# Changing an antibody Fv against a Deinococcus acyl-CoA-binding protein

The target is an acyl-CoA-binding protein from Deinococcus, possibly one domain of it. All structures and binding outcomes here are computational predictions, and none has been measured.

Target: MTSDIQAAFVRAQQDAQTLSKKPSNDVMLRLYALYKQGSGGDAGTERPGGFDFVGAAKYDAWDALRGKSTEDAQREYIELVRSLQAGS

Starting Fv: VH: EVQLVESGGGLIQPGGSLRLSCAASGLTVDFDRMSWVRQAPGKGLEWVSVLGWGGFTNYAGSVKGRFTISRDNSKNTLYLQMNSLRAEDTAVYYCARGDLVLHFDVWGQGTTVTVSS VL: DIQMTQSPSSLSASVGDRVTITCRASQSIDDDLNWYQQKPGKAPKLLIYAASSLQSGVPSRFSGSGSGTDFTLTISSLQPEDFATYYCQQDGKLPMVTFGPGTKVDIK

Co-folded model of the target and the binder:
């Protein structure tokens, strides 16, 4: 909830999109889920269905974070991006 | 159902400007990585630009400084502002969802831009 | 920048034929290679992602293989609806996305 965490969260969003090597699909999905939880909280009730396989996977990863505070999701996002930068 | 619909194409003189729109339904443009991909007549696919999370943008070298990608979250719409148009910008322009892993699983049907001197 | 090539640039085949299309990246992209089908006047359609994963709704006659720099799309028994142009596309180097030049598959 502090402005320092919010600024670091915004910076981490930019950094995640310029990594020299693309993270694994699972790591990318976790980044998405933490971004959504940290930006807007819990997933809504409408899960994508049918042919939207990617949308369903994204919803399910986000929904798995239900109840995590936006601040905690932001911290975890920042930490994950920084670990990816260090390991790249 | 996930759908992308492009509009705003047309005939324009070299040096002119156009703004393309891509209206989305069944997905949210502010949380997905959205791209423009173009295809000149009889040619292959060329990635043009991406708009990602937190306002991240990137452009193909051939359009840097002339094109600007943006979105309006209240309208769930992606835009491509094209300035200083050249004949080689003539193409069908597609918007596409390039999700977290940058494969394009949802495509619009395209809008045609013709730049004719 | 990563350069993508495809071979052949075009081919003619009959219904029932096994068709193999190759794609080569100028540097390793691990398994971050996608395949698309495009019919005239239509938008591309995703077939294969992550080199070998079949997109939902795509017939099992389509398969992908390879890693590193060399990748293959195979159609095990060509059907009339498979006559199209096929593109490979890399997404292994963020934020770059590069398409191959395409392979046109025509009816013989």
């Amino acid at each position: 909830m502090t402005s320092d965490i919010q600024a670091a969260f915004v910076r981490a969003q930019q950094d995640a999109q310029t990594l020299s090597k693309k993270p694994s699909n699972d790591v990318m999905l976790r980044l998405y889920a933490l971004y959504k939880q940290g930006s807007g909280g819990d997933a809504g009730t409408e899960r994508p269905g049918g042919f939207d396989f990617v949308g369903a996977a994204k919803y399910d990863a986000w929904d798995a974070l239900r109840g995590k505070s936006t601040e905690d999701a932001q911290r975890e996002y920042i930490e994950l991006v920084r670990s990816l930068q260090a390991g790249s | 159902e996930v759908q992308l619909v492009e509009s705003g194409g047309g005939l324009i003189q070299p040096g002119g400007s156009l703004r393309l729109s891509c209206a989305a339904s069944g997905l949210t443009v502010d949380f997905d990585r959205m791209s423009w991909v173009r295809q000149a007549p009889g040619k292959g696919l060329e990635w043009v630009s991406v708009l990602g999370w937190g306002g991240f943008t990137n452009y193909a070298g051939s359009v840097k400084g002339r094109f600007t990608i943006s979105r309006d979250n209240s309208k769930n719409t992606l835009y491509l502002q094209m300035n200083s148009l050249r004949a080689e910008d003539t193409a069908v322009y597609y918007c596409a969802r390039g999700d977290l892993v940058l494969h394009f699983d949802v495509w619009g049907q395209g809008t045609t831009v013709t730049v004719s001197s | 920048d990563i350069q993508m090539t495809q071979s052949p640039s075009s081919l003619s085949a009959s219904v029932g034929d096994r068709v193999t299309i190759t794609c080569r990246a100028s540097q390793s992209i691990d398994d971050d290679l996608n395949w698309y089908q495009q019919k005239p006047g239509k938008a591309p359609k995703l077939l294969i992602y992550a080199a070998s994963s079949l997109q939902s709704g795509v017939p099992s006659r389509f398969s992908g293989s390879g890693s590193g720099t060399d990748f293959t799309l195979t159609i095990s028994s060509l059907q009339p609806e498979d006559f199209a142009t096929y593109y490979c596309q890399q997404d292994g180097k963020l934020p770059m996305v590069t398409f191959g030049p395409g392979t046109k598959v025509d009816i013989k």

Numbering is sequential along each chain. Antibody residues are marked HC (heavy chain) or LC (light chain); unmarked residues belong to the target.

The starting design lays CDR-H2 against a helix bearing Q14, Q17 and T18, while CDR-H3 reaches N25, M28, L29 and Y32. HC D32 pairs with K58, and HC R97 with D52. The light chain meets a loop, where LC D30 pairs with K21, and LC D32 and LC D91 with K22. This design is the initial running best.

## HC G54L and LC D32E

HC G54 in CDR-H2 makes a backbone hydrogen bond to Q14, and LC D32 in CDR-L1 forms a salt bridge with K22. The variant is predicted to bind far worse and has no reliable pose. Leucine may crowd the helix, or the longer acid may misplace its charge.

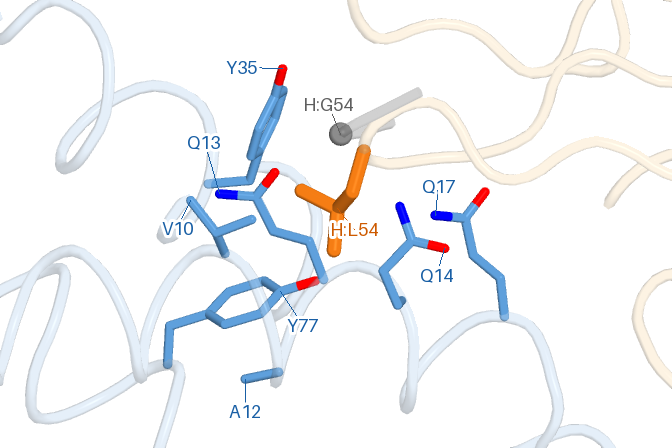
HC G54L overlaid on the earlier pose near Q13, Q14 and Q17, with the old side chain gray, the new one orange and target residues blue. These views use one predicted model apiece and draw its polar contacts as dashes; the text goes by what most predictions agree on, which may be fewer bonds.

## HC D30F

HC D30 in CDR-H1 only grazes Y35. Phenylalanine is predicted to weaken binding, and the placement becomes uncertain. So marginal a contact does little to explain the loss.

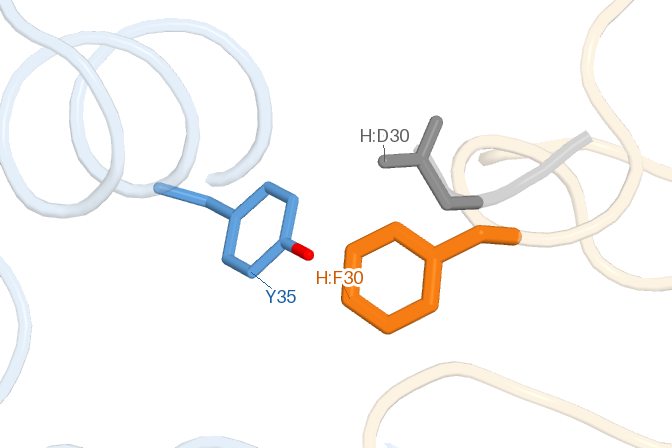
HC D30F beside Y35.

## HC F31Y and HC D32Y

In CDR-H1, HC F31 rests against Y35 and K36, while HC D32 pairs with K58. This variant comes out behind in the prediction, without a dependable pose. Tyrosine cannot replace the acid's charge, though the added hydroxyl at HC 31 could also be responsible.

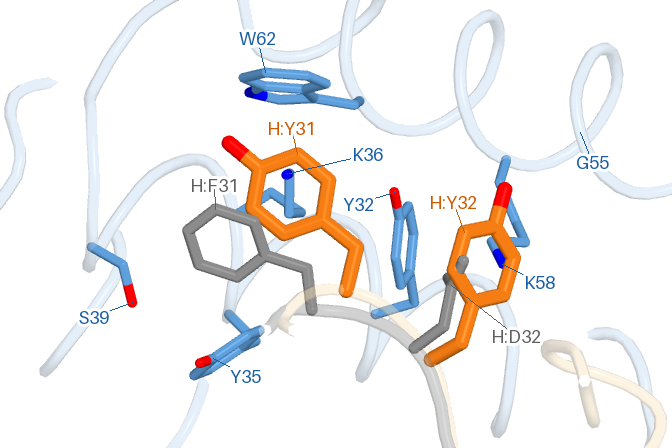
HC F31Y and HC D32Y overlaid on the earlier pose near Y35, K36 and K58.

## HC F56L and HC R97D

HC F56 in CDR-H2 covers Q17 and T18. HC R97 in CDR-H3 pairs with D52 but also lies near the like-charged K58. Together the changes are predicted to weaken binding, leaving the pose unresolved. Losing the ring may matter, as may facing D52 with another acid.

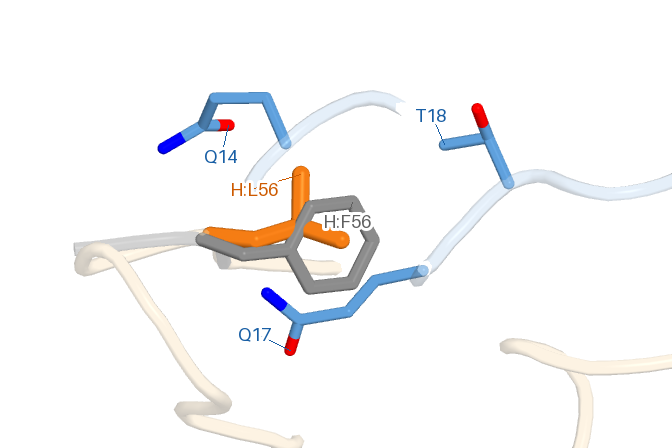
HC F56L overlaid on the earlier pose near Q14, Q17 and T18.

## HC D32Y and HC D105H

HC D32 supplies the salt bridge to K58, whereas HC D105 in CDR-H3 just brushes V54. The variant is predicted to bind worse and cannot be placed reliably. Both variants containing HC D32Y lose ground, but neither isolates it.

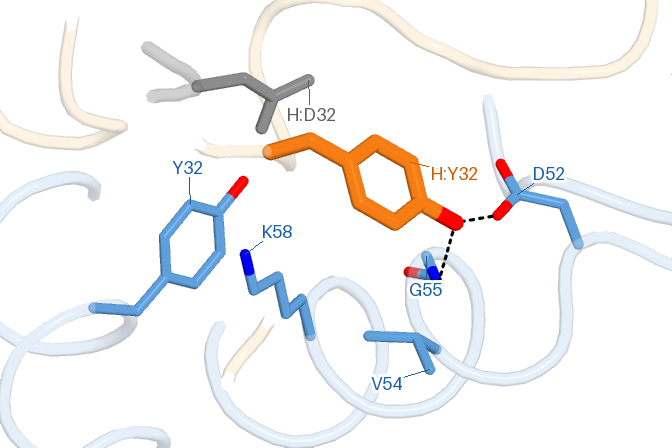
HC D32Y near Y32, V54 and K58.

## HC F56I and HC H103Y

HC F56 lies on Q17 and T18; HC H103 in CDR-H3 has no consistent target contact. The prediction puts this pair behind, with no trustworthy pose. Branched isoleucine may cover the helix less well than a flat ring, although the tyrosine's effect is unknown.

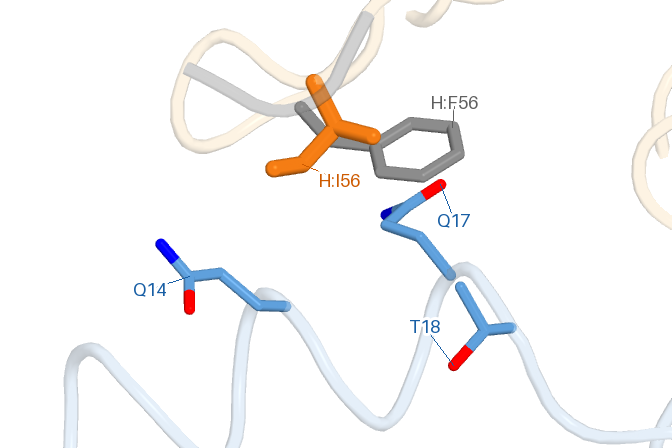
HC F56I beside Q14, Q17 and T18.

## HC F56Q

Here only the ring over Q17 and T18 is replaced. Glutamine is predicted to weaken binding, and no clear pose emerges. With the leucine and isoleucine variants, this suggests that the patch prefers a broad aromatic face.

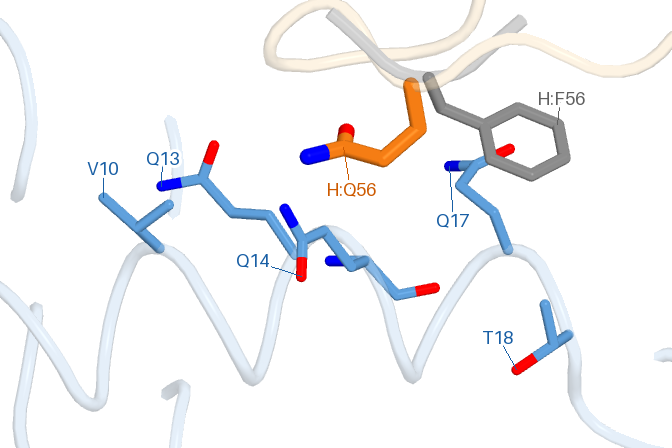
HC F56Q near Q14, Q17 and T18.

## HC R33E and HC R97K

HC R33 in CDR-H1 lightly touches Q17, and HC R97 pairs with D52. The variant is predicted to bind worse, its pose uncertain. Lysine keeps the charge but lacks arginine's forked hydrogen-bonding tip; the charge reversal at HC 33 is an equally plausible cause.

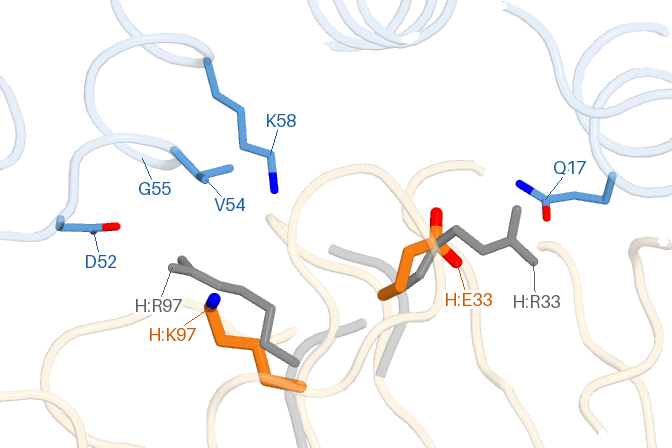
HC R97K and HC R33E with Q17, D52 and K58.

## HC G52Q

HC G52 in CDR-H2 makes only glancing contact with Q17. Glutamine comes out behind in the prediction and yields no settled pose. The loop may have no room for a side chain here.

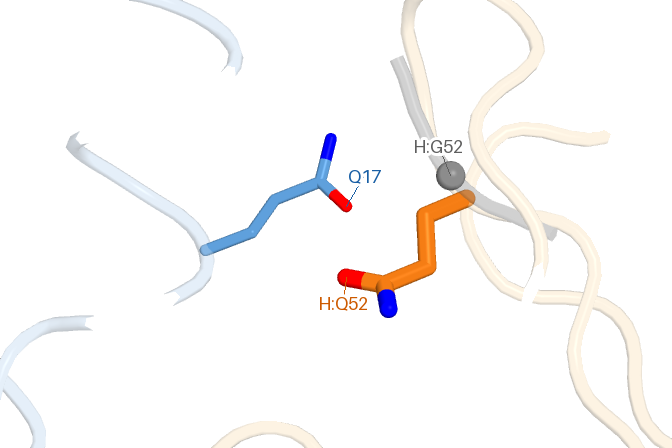
HC G52Q beside Q17.

## HC G52F and LC D91P

HC G52 skims Q17, while LC D91 in CDR-L3 forms a salt bridge with K22. Predicted binding is far worse, with no credible placement. The ring may crowd CDR-H2, and proline both removes a charge and constrains the backbone; their shares cannot be separated.

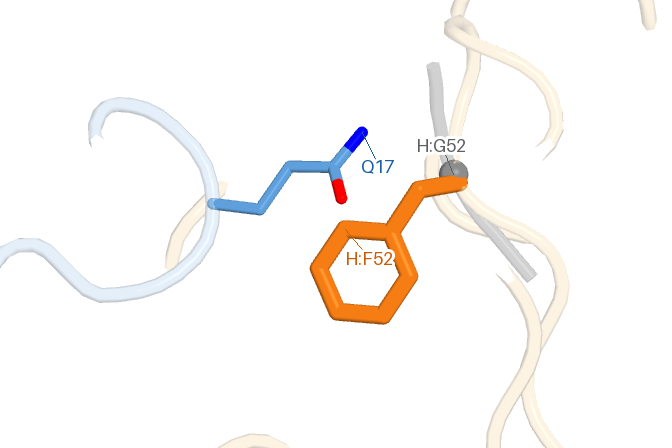
HC G52F beside Q17.

## HC D32E and HC G54N

HC D32 pairs with K58, and the backbone of HC G54 bonds to Q14. These changes are predicted to weaken binding and leave the pose in doubt. Glutamate preserves the charge, so its extra length or the loss of glycine's close fit may be at fault.

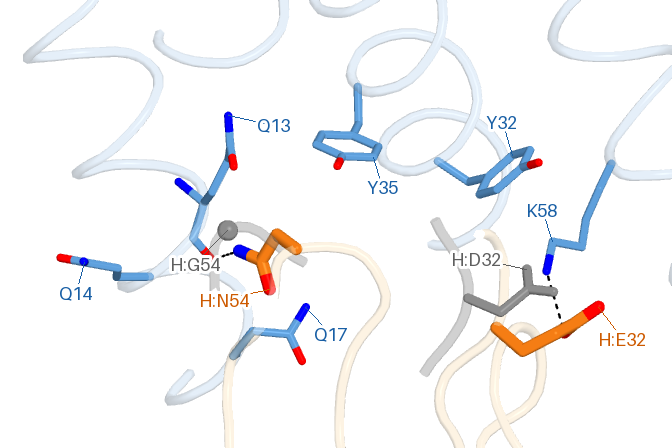
HC G54N and HC D32E with Q14, Q17 and K58.

## HC G52R

Arginine replaces the glycine that grazes Q17. The variant is predicted to bind worse and lacks a reliable pose. Polar, aromatic and charged replacements have all fallen behind here, pointing to limited space or a need for glycine's flexibility.

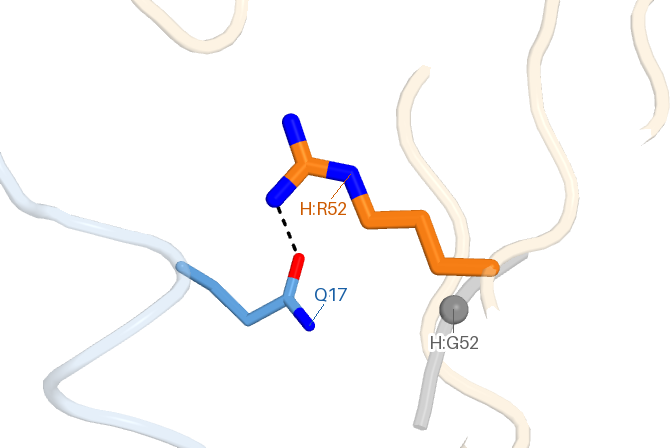
HC G52R beside Q17.

## HC L100V and HC V101L

In CDR-H3, HC L100 nestles against M28, L29, Y32 and K58. HC V101 touches N25 and M28, and its backbone bonds to K22. The swap is predicted to strengthen binding greatly and becomes the running best.

HC V100 retains all the leucine's partners. HC L101 keeps N25 and the backbone bond while trading M28 for V54. HC D99 gains a salt bridge with K58, and HC L102 reaches K22 and M28. Redistributing the same hydrophobic bulk probably seats the loop better, though neither change is tested alone.

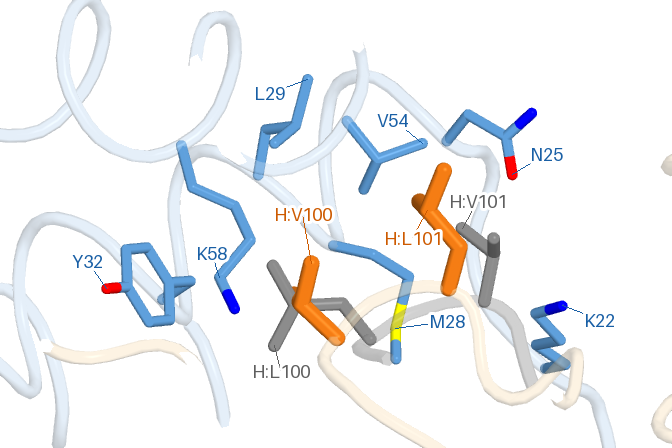
HC L100V and HC V101L among N25, M28, L29, Y32, V54 and K58.

## LC P95A

LC P95 in CDR-L3 has only a faint contact with Q17. Alanine comes out far ahead in the prediction and joins the swap in the running best.

LC A95 forms a backbone-to-backbone hydrogen bond with Q17. Unlike proline, alanine has an amide hydrogen to donate, which may explain the gain. HC W53 and LC L94 now meet M28, and LC K93 meets S20. HC R97 no longer sits close to K58, while HC V100 loses L29 and HC L102 loses M28.

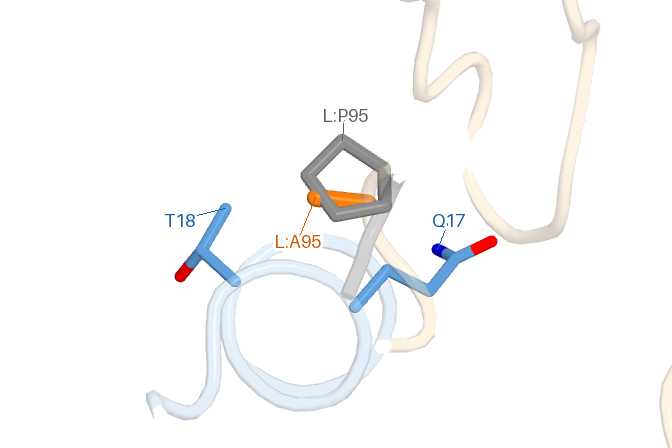
LC P95A beside Q17 and T18.

## HC G98M and LC K93R

HC G98 in CDR-H3 has no stable target contact, and LC K93 in CDR-L3 leans on S20. The variant is predicted to bind better, so both changes enter the running best.

HC M98 also makes no steady contact, and LC R93 merely brushes S20 and K22. HC W53 shifts from M28 to Q13, HC L101 gains L29 but loses its backbone bond to K22, and HC L102 moves from K22 to V54. The benefit may be indirect, since the new side chains' contacts do not explain it.

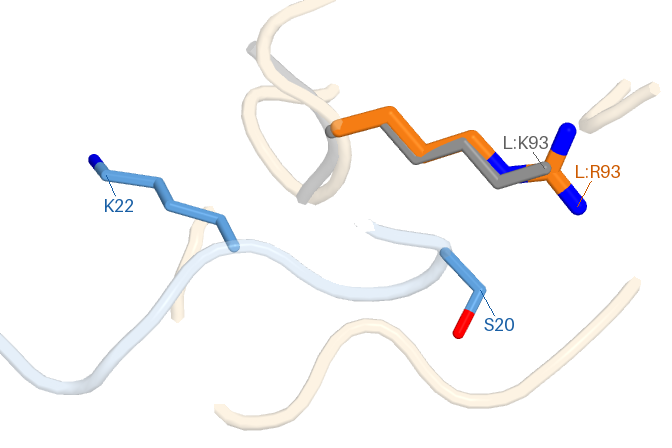
LC K93R near S20 and K22.

## LC D32W

In the running best, LC D32 only grazes K22. Tryptophan is predicted to weaken binding and is not kept. Its ring does lie against K22 and N25, so added contact alone is not enough. As the earlier glutamate variant also fell behind, this position may suit a short acid.

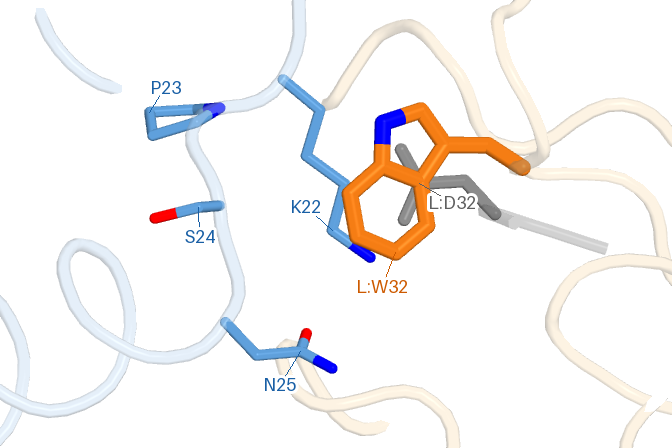
LC D32W near K22 and N25.

## The resulting design

The overall best carries HC G98M, HC L100V, HC V101L, LC K93R and LC P95A. It is predicted to bind far better than the start, with a confidently modelled interface.

Final Fv: VH: EVQLVESGGGLIQPGGSLRLSCAASGLTVDFDRMSWVRQAPGKGLEWVSVLGWGGFTNYAGSVKGRFTISRDNSKNTLYLQMNSLRAEDTAVYYCARMDVLLHFDVWGQGTTVTVSS VL: DIQMTQSPSSLSASVGDRVTITCRASQSIDDDLNWYQQKPGKAPKLLIYAASSLQSGVPSRFSGSGSGTDFTLTISSLQPEDFATYYCQQDGRLAMVTFGPGTKVDIK

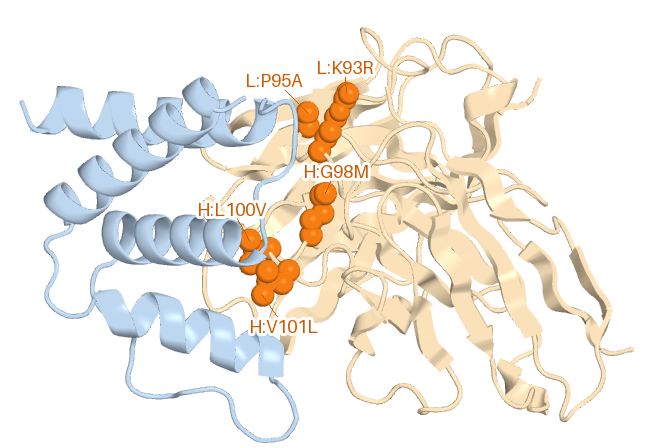
The final complex, with the target pale blue, the binder pale orange and changed side chains as orange spheres.

## What this target wants

Along the helix from Q13 to T18, the predictions favor aromatic faces at HC W53 and HC F56, with glycines at HC 52 and HC 54. Q17 is a hub, hydrogen bonding to HC R33 and to the backbones of HC W53 and LC A95. Nearby, HC F31 covers Y35.

The surface formed by M28, L29, Y32 and V54 favors well-placed aliphatic side chains: HC V100, HC L101, HC L102 and LC L94. Acids meet the lysines, with LC D30 at K21, LC D91 at K22 and HC D99 at K58, while LC G92 bonds to the K22 backbone.

The predictions argue against enlarging the CDR-H2 glycines, removing the ring at HC 56, keeping proline at LC 95, or placing bulky aromatics at HC 30 or LC 32.